The target is a MarR family transcriptional regulator from Roseobacteraceae, annotated as a regulator for hemolysin.

Target sequence: MTVSDERRRFLDLSFKFLRDMRKRYDTEAKSLDMTLSRARALQRIQEREGLTQTELAEDLQIETPTLNRLLDKLEQSDFVERRQMDGDKRVRCIYLTEPARAKADQIATFSAGIRRQAFDGIDPDDIRAATRLIEQLIANLEKSQA

Starting minibinder: SRRRGIRLFLIQFGLPGEQLAILLPGLLKAKTKKEVREILERNRSFFDSPEEIQSFLDLFFDFFGPDYEDD

Predicted complex (target, then binder):
């Protein structure tokens, strides 16, 4: 196997891994009567309440208008609220409502379970090495865009 | 832009490259949610199961539902 073949295989497996992980998260979110996108949003808001819509969109790696549509649905379901930030009326920050907190806890629980299963039996040194590899790939792509 | 948003969605869902090239034009042209469903059904080989197609629709309409008329 050549270096070129190894790089292509790494990328192919990376896409497969992400798709398989999404399927697992989909199954668990469905058991809570939620879509994956809504579940991910609630979890991220719980982890860092008070983010602006722009900051949350970046964290979720989606476009801000796309996030705004998702937040409209969550607000209609009484799971999130938007509050004006002190000092800038144009900036709204995102918070969980009380009804959403139990649901967000359940999502955090199944998310941790899926991560535990995925990384079962893997040496922490290998995880750290893979993390460094991914960081370097990201840095290389950013450098080529500059 | 709507094109960039849908393109990113397809990549993140696990449908890059040729699958993206086939799906993206139709999703941009579709006017109704029924048309979106028909596009996915015509391309069911891109998906592992009917359940995955339903997952696509649920997620896609969470983000882009307002761009499509109800049936």
């Amino acid at each position: 196997m050549t270096v070129s073949d190894e790089r292509r295989r790494f990328l192919d497996l990376s896409f497969k891994f992400l798709r398989d992980m999404r399927k697992r998260y989909d199954t668990e979110a469905k058991s809570l009567d939620m879509t994956l996108s809504r579940a991910r949003a609630l979890q991220r808001i719980q982890e860092r309440e008070g983010l602006t819509q722009t900051e949350l969109a970046e964290d979720l790696q989606i476009e801000t208008p796309t996030l705004n549509r998702l937040l409209d649905k969550l607000e209609q379901s009484d799971f999130v609220e938007r509050r004006q930030m002190d000092g800038d009326k144009r900036v709204r920050c995102i918070y969980l409502t009380e009804p959403a907190r139990a649901k967000a806890d359940q999502i955090a629980t199944f998310s941790a379970g899926i991560r535990r299963q995925a990384f079962d039996g893997i040496d922490p040194d290998d995880i750290r090495a893979a993390t460094r590899l991914i960081e370097q790939l990201i840095a290389n792509l950013e450098k080529s865009q500059a | 832009s709507r094109r960039r948003g849908i393109r990113l969605f397809l990549i993140q869902f696990g449908l890059p490259g040729e699958q993206l090239a086939i799906l993206l034009p139709g999703l941009l042209k579709a006017k109704t949610k029924k048309e979106v469903r028909e596009i996915l059904e015509r391309n069911r080989s891109f998906f592992d199961s009917p359940e995955e197609i339903q997952s696509f629709l649920d997620l896609f309409f969470d983000f882009f539902g307002p761009d499509y008329e109800d049936d």

Every structure and outcome here is a computational prediction, and none comes from a laboratory assay.

## Mutant 1: L8Q, L40I, L59D

Problem: In predicted binding, where does a binder carrying L8Q, L40I and L59D stand relative to the starting design, our first baseline?

Solution: Ahead, so it becomes the baseline. In the binder's helix 1, Leu8 only grazes the target, whereas Gln8 hydrogen-bonds to the backbone of target Glu63. In helix 4, Leu59 rests against target Leu36 and Ser37; Asp59 hydrogen-bonds to both backbones and the Ser37 side chain, despite the like charge of target Asp26 nearby. Position 40, in helix 3, makes no lasting contact either way. The new hydrogen bonds plausibly help, but this mutant alone cannot apportion credit.

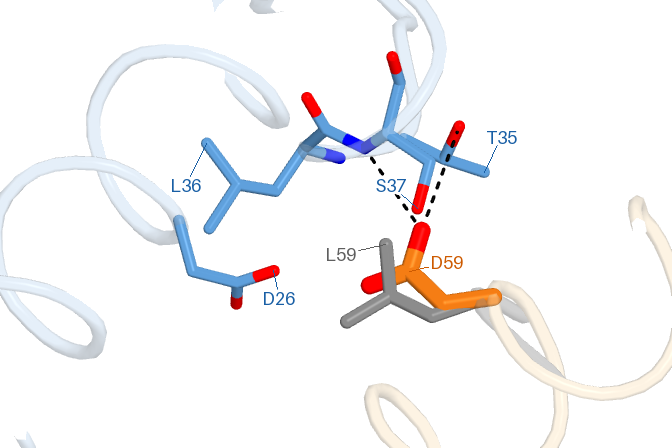
L59D, with the old side chain in gray, the new one in orange, and target Asp26, Thr35, Leu36 and Ser37 in blue. The close-ups each come from a single predicted structure, whose polar contacts are dashed; the text counts only contacts that most of the models share.

## Mutant 2: S55E

Problem: Is S55E, in the binder's helix 4, predicted to be deleterious to binding?

Solution: Yes, and the baseline stays. Ser55 hydrogen-bonds to target Asp26 and Lys30. Glu55 loses those bonds and presses its negative charge toward Asp26. A small, neutral hydroxyl probably suits this acidic neighbor better than another carboxylate does.

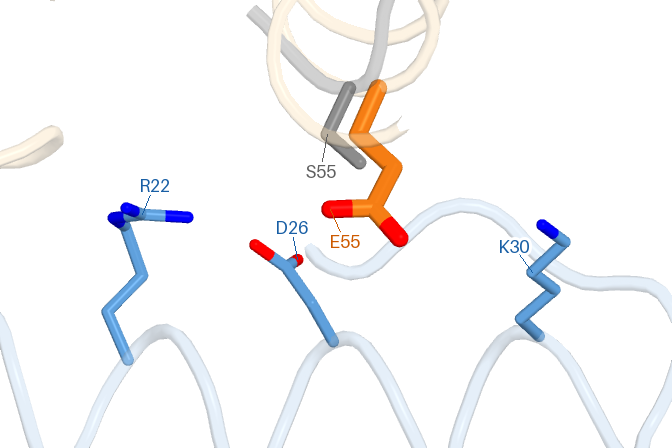
S55E beside target Arg22, Asp26 and Lys30.

## Mutant 3: E52R

Problem: True or false: E52R, also in helix 4, would cost the binder some predicted binding.

Solution: True, so it is dropped. Glu52 forms salt bridges with target Arg19 and Arg22. Arg52 instead pairs with target Asp26 and lies against Lys23, while binder Phe13, Phe46 and Asp48 each lose contact with this basic stretch. The new salt bridge apparently cannot repay the cost of bringing a positive charge to a largely positive patch.

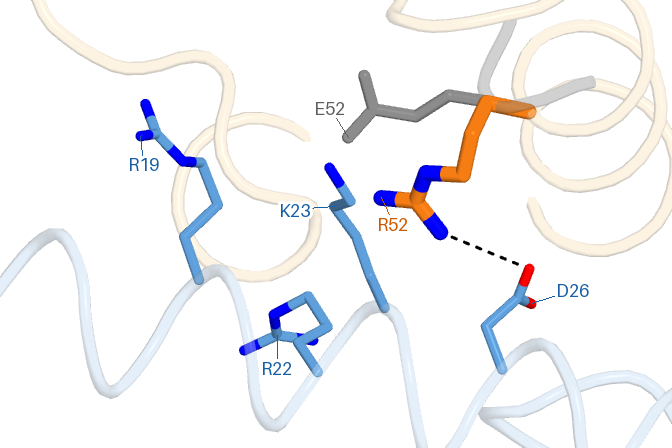
E52R among target Arg19, Arg22, Lys23 and Asp26.

## Mutant 4: Q12F, E52K, P66D

Problem: How does the mutant combining Q12F, E52K and P66D compare with the baseline in modelled binding?

Solution: It falls far behind and is discarded. In the baseline, Gln12 in helix 1 hydrogen-bonds to the backbone of target Leu60 and Gln61, Glu52 pairs with target Arg19 and Arg22, and Pro66 in helix 4 touches target Arg69. The mutant cannot be placed reliably on the target, so its contacts are unknown. The charge reversal at 52 echoes E52R, but any of the mutations could contribute.

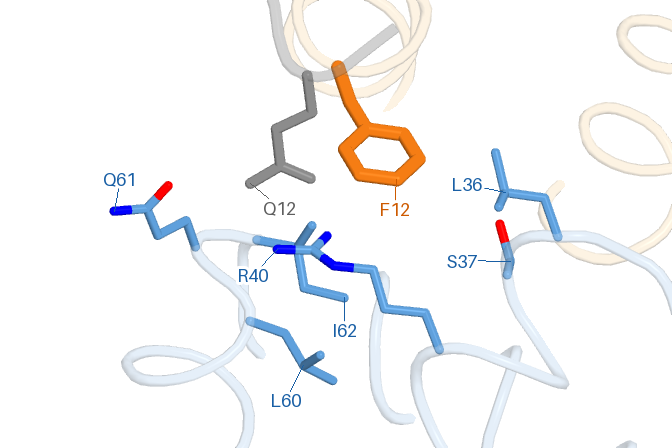
Q12F near target Leu36, Ser37, Arg40, Leu60, Gln61 and Ile62.

## Mutant 5: R4N

Problem: Is R4N, early in the binder's helix 1, expected to harm binding?

Solution: No, it is about neutral, and the baseline keeps arginine. Arg4 lies against target Glu63, while the shorter Asn4 hydrogen-bonds to it. One polar partner seems to serve about as well as the other.

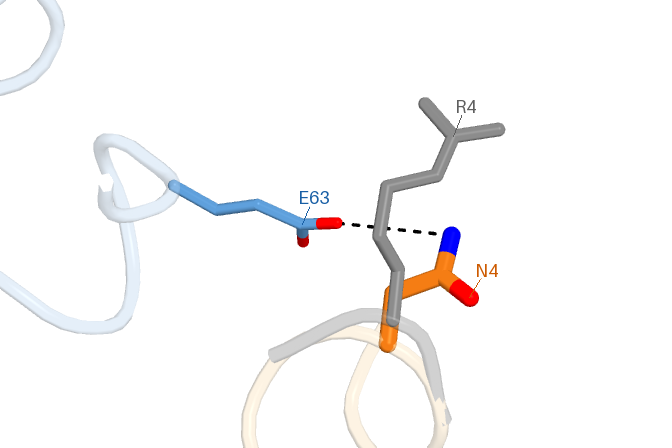
R4N next to target Glu63.

## Mutant 6: L15M

Problem: True or false: L15M, in the loop after helix 1, would weaken predicted binding.

Solution: False; binding is roughly retained, and the baseline is unchanged. Leu15 only brushes target Phe15 and Arg19, and Met15 only brushes Arg19. With so little contact, exchanging similar hydrophobic side chains presumably matters little.

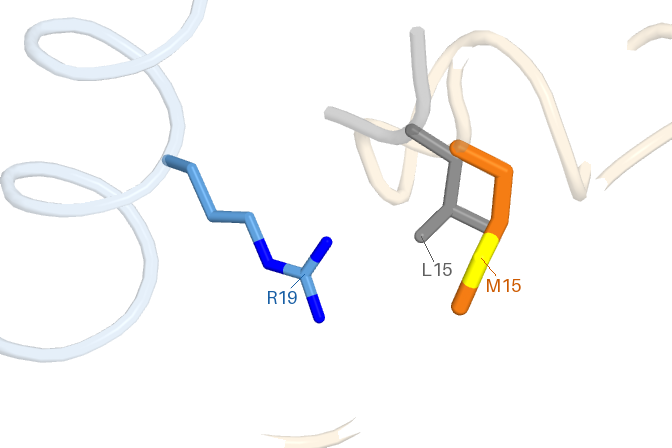
L15M near target Arg19.

## Mutant 7: D59H

Problem: Where does D59H, in helix 4, leave predicted binding relative to the baseline?

Solution: Far behind, so Asp59 stays. Its compact carboxylate accepts hydrogen bonds at target Leu36 and Ser37, including from their backbone. With histidine, no trustworthy bound arrangement emerges. A bulkier, mostly uncharged ring may be unable to reproduce those bonds, though there is no dependable structure to confirm this.

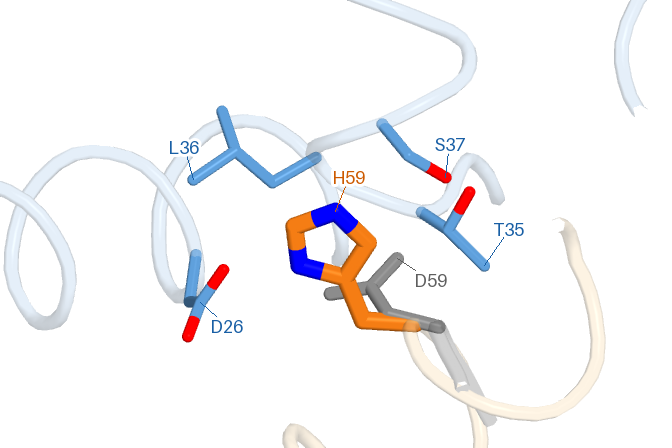
D59H by target Asp26, Thr35, Leu36 and Ser37.

## Mutant 8: G14V

Problem: Is G14V, in the loop after helix 1, deleterious to modelled binding?

Solution: No, it is advantageous and joins the baseline. Gly14 has no side chain and hardly reaches target Phe15 and Arg19. Val14 nestles against Phe15, Leu18, Arg19 and Arg22, and its backbone hydrogen-bonds to Arg19. Binder Pro16 also regains contact with Phe15. Valine probably fills a vacant hydrophobic patch, to which the arginines contribute their hydrocarbon stems.

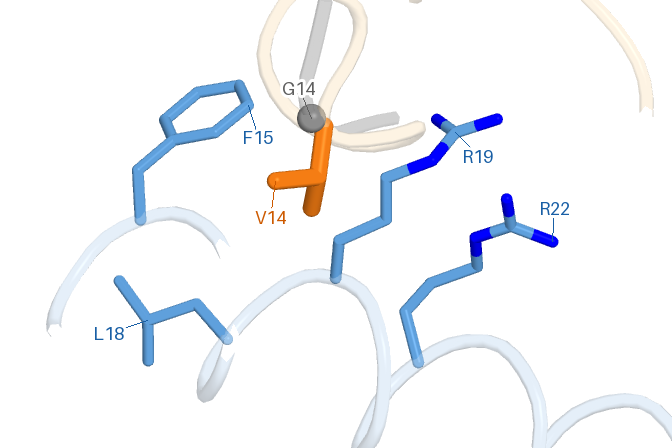
G14V against target Phe15, Leu18, Arg19 and Arg22.

## Mutant 9: F13W

Problem: True or false: F13W, at the end of helix 1, would sacrifice some predicted binding.

Solution: False; it gains binding and is carried forward. Both residues lie against target Arg22 and hydrogen-bond to it through their backbone. The larger ring system of Trp13 also reaches target Asp26 and Leu36, and that broader coverage likely explains the gain.

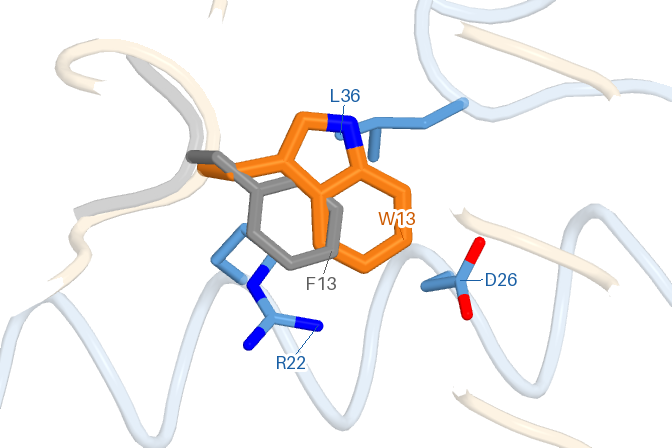
F13W alongside target Arg22, Asp26 and Leu36.

## Mutant 10: V14G, L15M, D59E

Problem: Where does a mutant with V14G, L15M and D59E stand against the baseline in expected binding?

Solution: Far behind, and none of these mutations is kept. Gly14 gives up valine's fit against target Phe15, Leu18, Arg19 and Arg22, while Met15 remains peripheral. Glu59 still hydrogen-bonds to target Ser37, but trades the bond with Thr35 for one to the Leu36 backbone and sits near the like charge of Asp26. Earlier mutants make the loss of valine a likely contributor; the longer acid's share is unresolved.

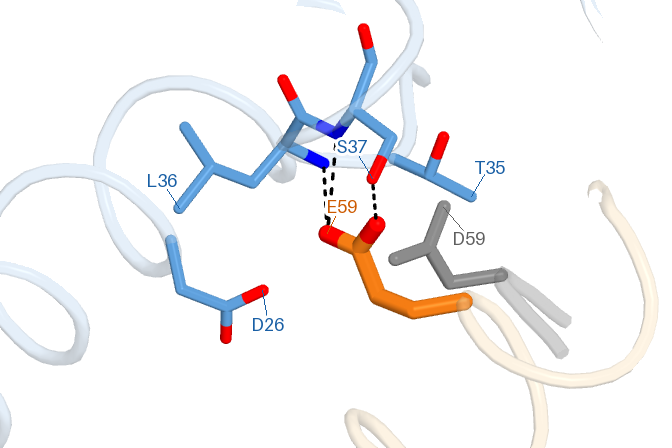
D59E with target Asp26, Thr35, Leu36 and Ser37.

## Mutant 11: F63L

Problem: Is F63L, in the binder's helix 4, predicted to impair binding?

Solution: No, it improves binding and enters the baseline. Phe63 contacts target Ser37, Ile62, Thr66 and Leu70, with a backbone hydrogen bond to Arg69. Leu63 keeps all of this except Ile62. The contacts do not explain the gain; perhaps a smaller hydrophobic side chain fits more comfortably than a rigid ring.

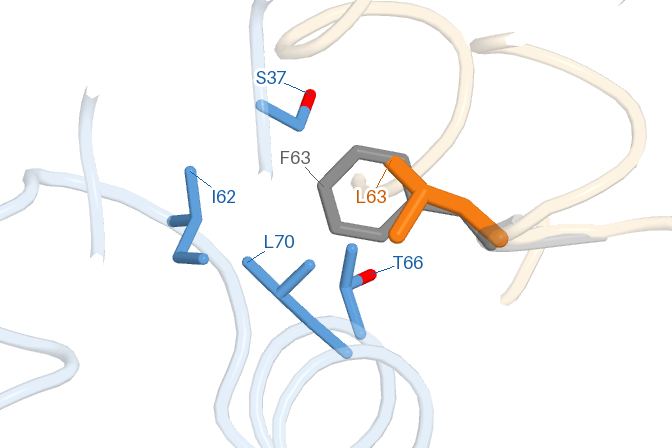
F63L amid target Ser37, Ile62, Thr66 and Leu70.

## Mutant 12: L63D

Problem: True or false: L63D, at the same binder position, would reduce computed binding.

Solution: True, by a large margin, so Leu63 stays. Asp63 hydrogen-bonds to target Ser37 and retains Thr66 and the backbone bond to Arg69, but loses leucine's contact with Leu70. Burying a carboxylate means stripping away its water, a cost that the new bond probably cannot cover at a site that accommodates leucine and phenylalanine.

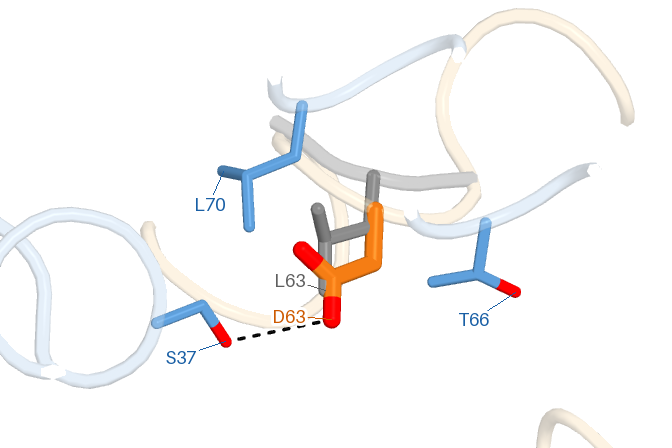
L63D facing target Ser37, Thr66 and Leu70.

## Mutant 13: W13F

Problem: With Leu63 now in the binder, how does W13F compare with the baseline in predicted binding?

Solution: It falls behind, and Trp13 is retained. Phe13 preserves the contact and backbone hydrogen bond with target Arg22 but no longer reaches Asp26 or Leu36. This mirrors F13W and supports the inference that tryptophan's extra reach matters.

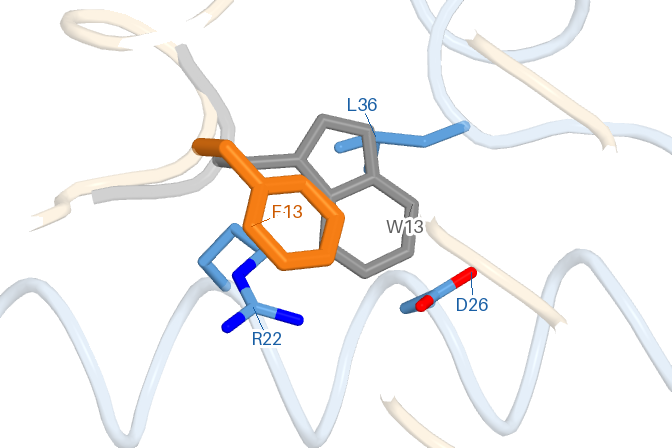
W13F beside target Arg22, Asp26 and Leu36.

## Mutant 14: Q8L, E52Q, D58N

Problem: Are Q8L, E52Q and D58N together expected to be deleterious to binding?

Solution: Yes, so the baseline holds. Leu8 still touches target Ile62 and Glu63 but cannot make glutamine's hydrogen bonds to Glu63. Gln52 loses the salt bridge with target Arg22 and merely skims Lys23. Position 58, in helix 4, scarcely meets target Thr35 either way. Binder Gln12 also shifts from the backbone of target Leu60 and Gln61 toward Leu36, Ser37 and Arg40. The lost polar bonds are plausible causes, though their effects cannot be separated.

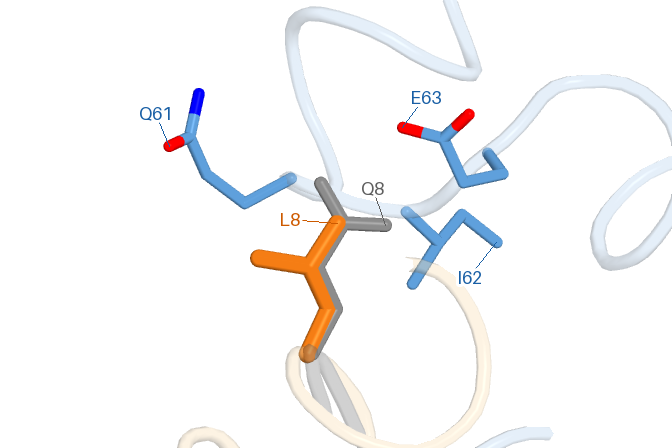
Q8L near target Gln61, Ile62 and Glu63.

## Mutant 15: V14I

Problem: True or false: V14I, in the loop after helix 1, would cost predicted binding.

Solution: False; binding is about the same, and Val14 remains. Ile14 covers the same target residues, Phe15, Leu18, Arg19 and Arg22, and adds a backbone hydrogen bond to Arg19, while binder Gln12 loses its bond to target Leu60. Either branched side chain seems sufficient to fill the patch that glycine leaves empty.

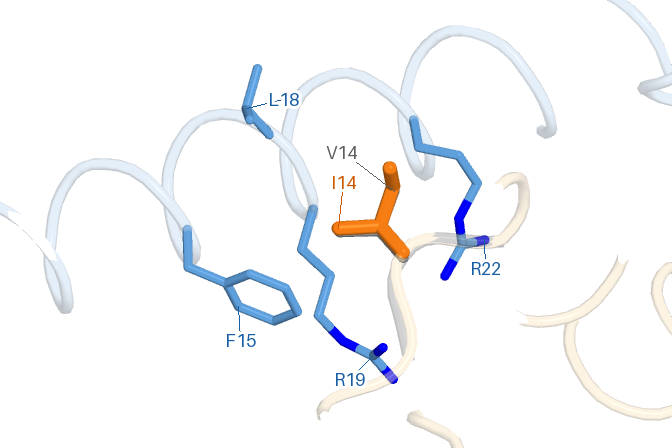
V14I against target Phe15, Leu18, Arg19 and Arg22.

## Mutant 16: Q12M, P16I, F64L

Problem: Where does the combination of Q12M, P16I and F64L stand relative to the baseline in modelled binding?

Solution: Behind, and it is set aside. Met12 exchanges glutamine's hydrogen bonds to the backbone of target Leu60 and Gln61 for contact with Leu36 and Arg40. In the loop, Ile16 touches target Phe15 as proline does, but binder Val14 loses that contact. In helix 4, Phe64 rests on target Thr66, which Leu64 only grazes. Lost hydrogen bonds and looser packing could both contribute.

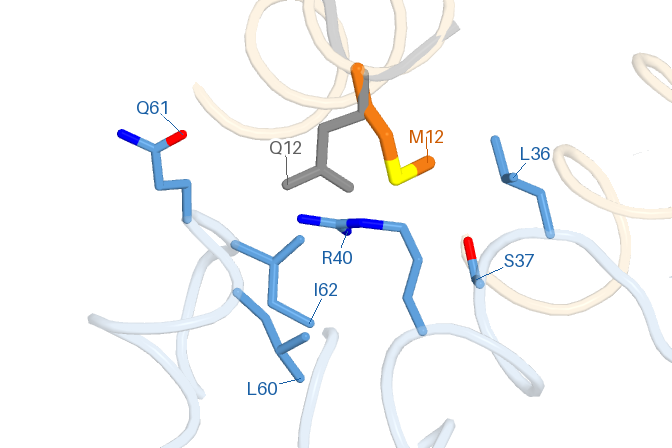
Q12M among target Leu36, Ser37, Arg40, Leu60, Gln61 and Ile62.

## Mutant 17: D59L

Problem: Is D59L, which restores the binder's starting residue, predicted to be deleterious?

Solution: Yes, severely, so Asp59 stays. Leu59 lies against target Leu36 and Ser37 but cannot replace aspartate's hydrogen bonds to Thr35, Ser37 and the Ser37 backbone. This isolates one mutation from the first mutant and, together with D59H, suggests that the site favors a compact hydrogen-bond acceptor.

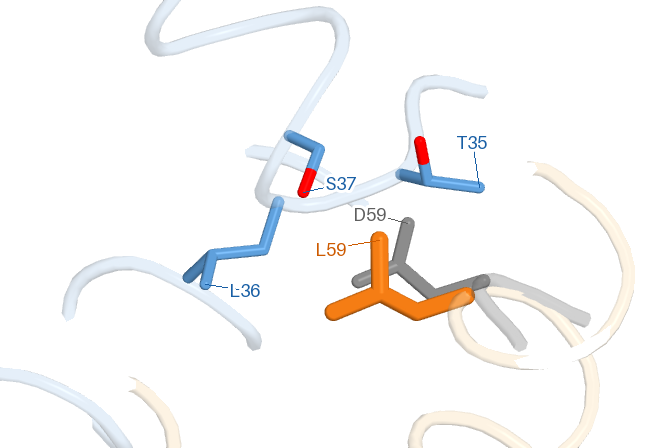
D59L by target Thr35, Leu36 and Ser37.

## Mutant 18: D48L

Problem: True or false: D48L, in the loop before helix 4, would lower expected binding.

Solution: True, and Asp48 is kept. Both side chains touch target Lys23, but only aspartate forms a salt bridge with it. Binder Leu63 also loses contact with target Thr66. Touching the lysine is apparently no substitute for complementing its charge.

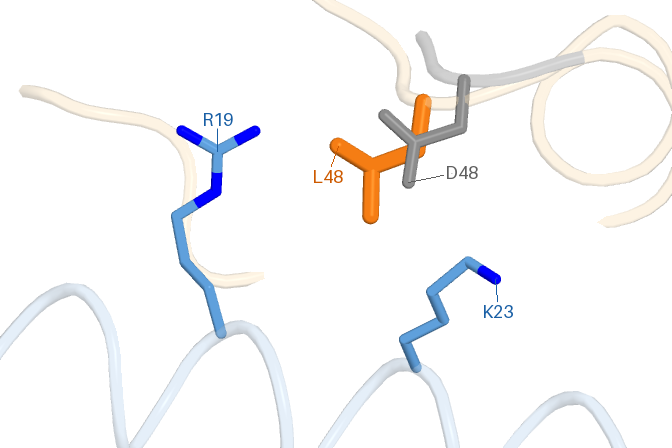
D48L near target Arg19 and Lys23.

## What the predictions favor

The best design is mutant 11, which carries L8Q, F13W, G14V, L40I, L59D and F63L. Its modelled interface is confident, and it is predicted to bind far better than the starting design.

Final sequence: SRRRGIRQFLIQWVLPGEQLAILLPGLLKAKTKKEVREIIERNRSFFDSPEEIQSFLDDFFDLFGPDYEDD

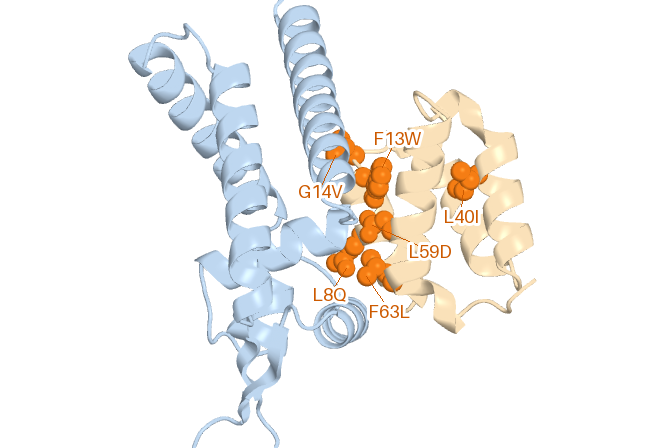
The final complex, with the target in pale blue, the binder in pale orange, and side chains that differ from the start as orange spheres.

The predictions favor hydrophobic side chains sized to their sites. Binder position 13 prefers tryptophan, spanning target Arg22, Asp26 and Leu36. Position 14 takes valine or isoleucine against target Phe15 and Leu18. Position 63 prefers leucine to phenylalanine beside target Thr66 and Leu70.

Among polar contacts, they most strongly favor Asp59, bonded to target Thr35 and Ser37. Acids at binder positions 48 and 52 complement target Lys23 and Arg22, and Ser55 suits target Asp26. Binder Gln8 and Gln12, which bond to the target's Leu60 to Glu63 stretch, look worth keeping, though they change only in combined mutants. Positions 4 and 15 tolerate the substitutions tried.

The changes to avoid, by these predictions, are glycine at 14, leucine at 48, a positive charge at 52, glutamate at 55, leucine or histidine at 59, and aspartate at 63.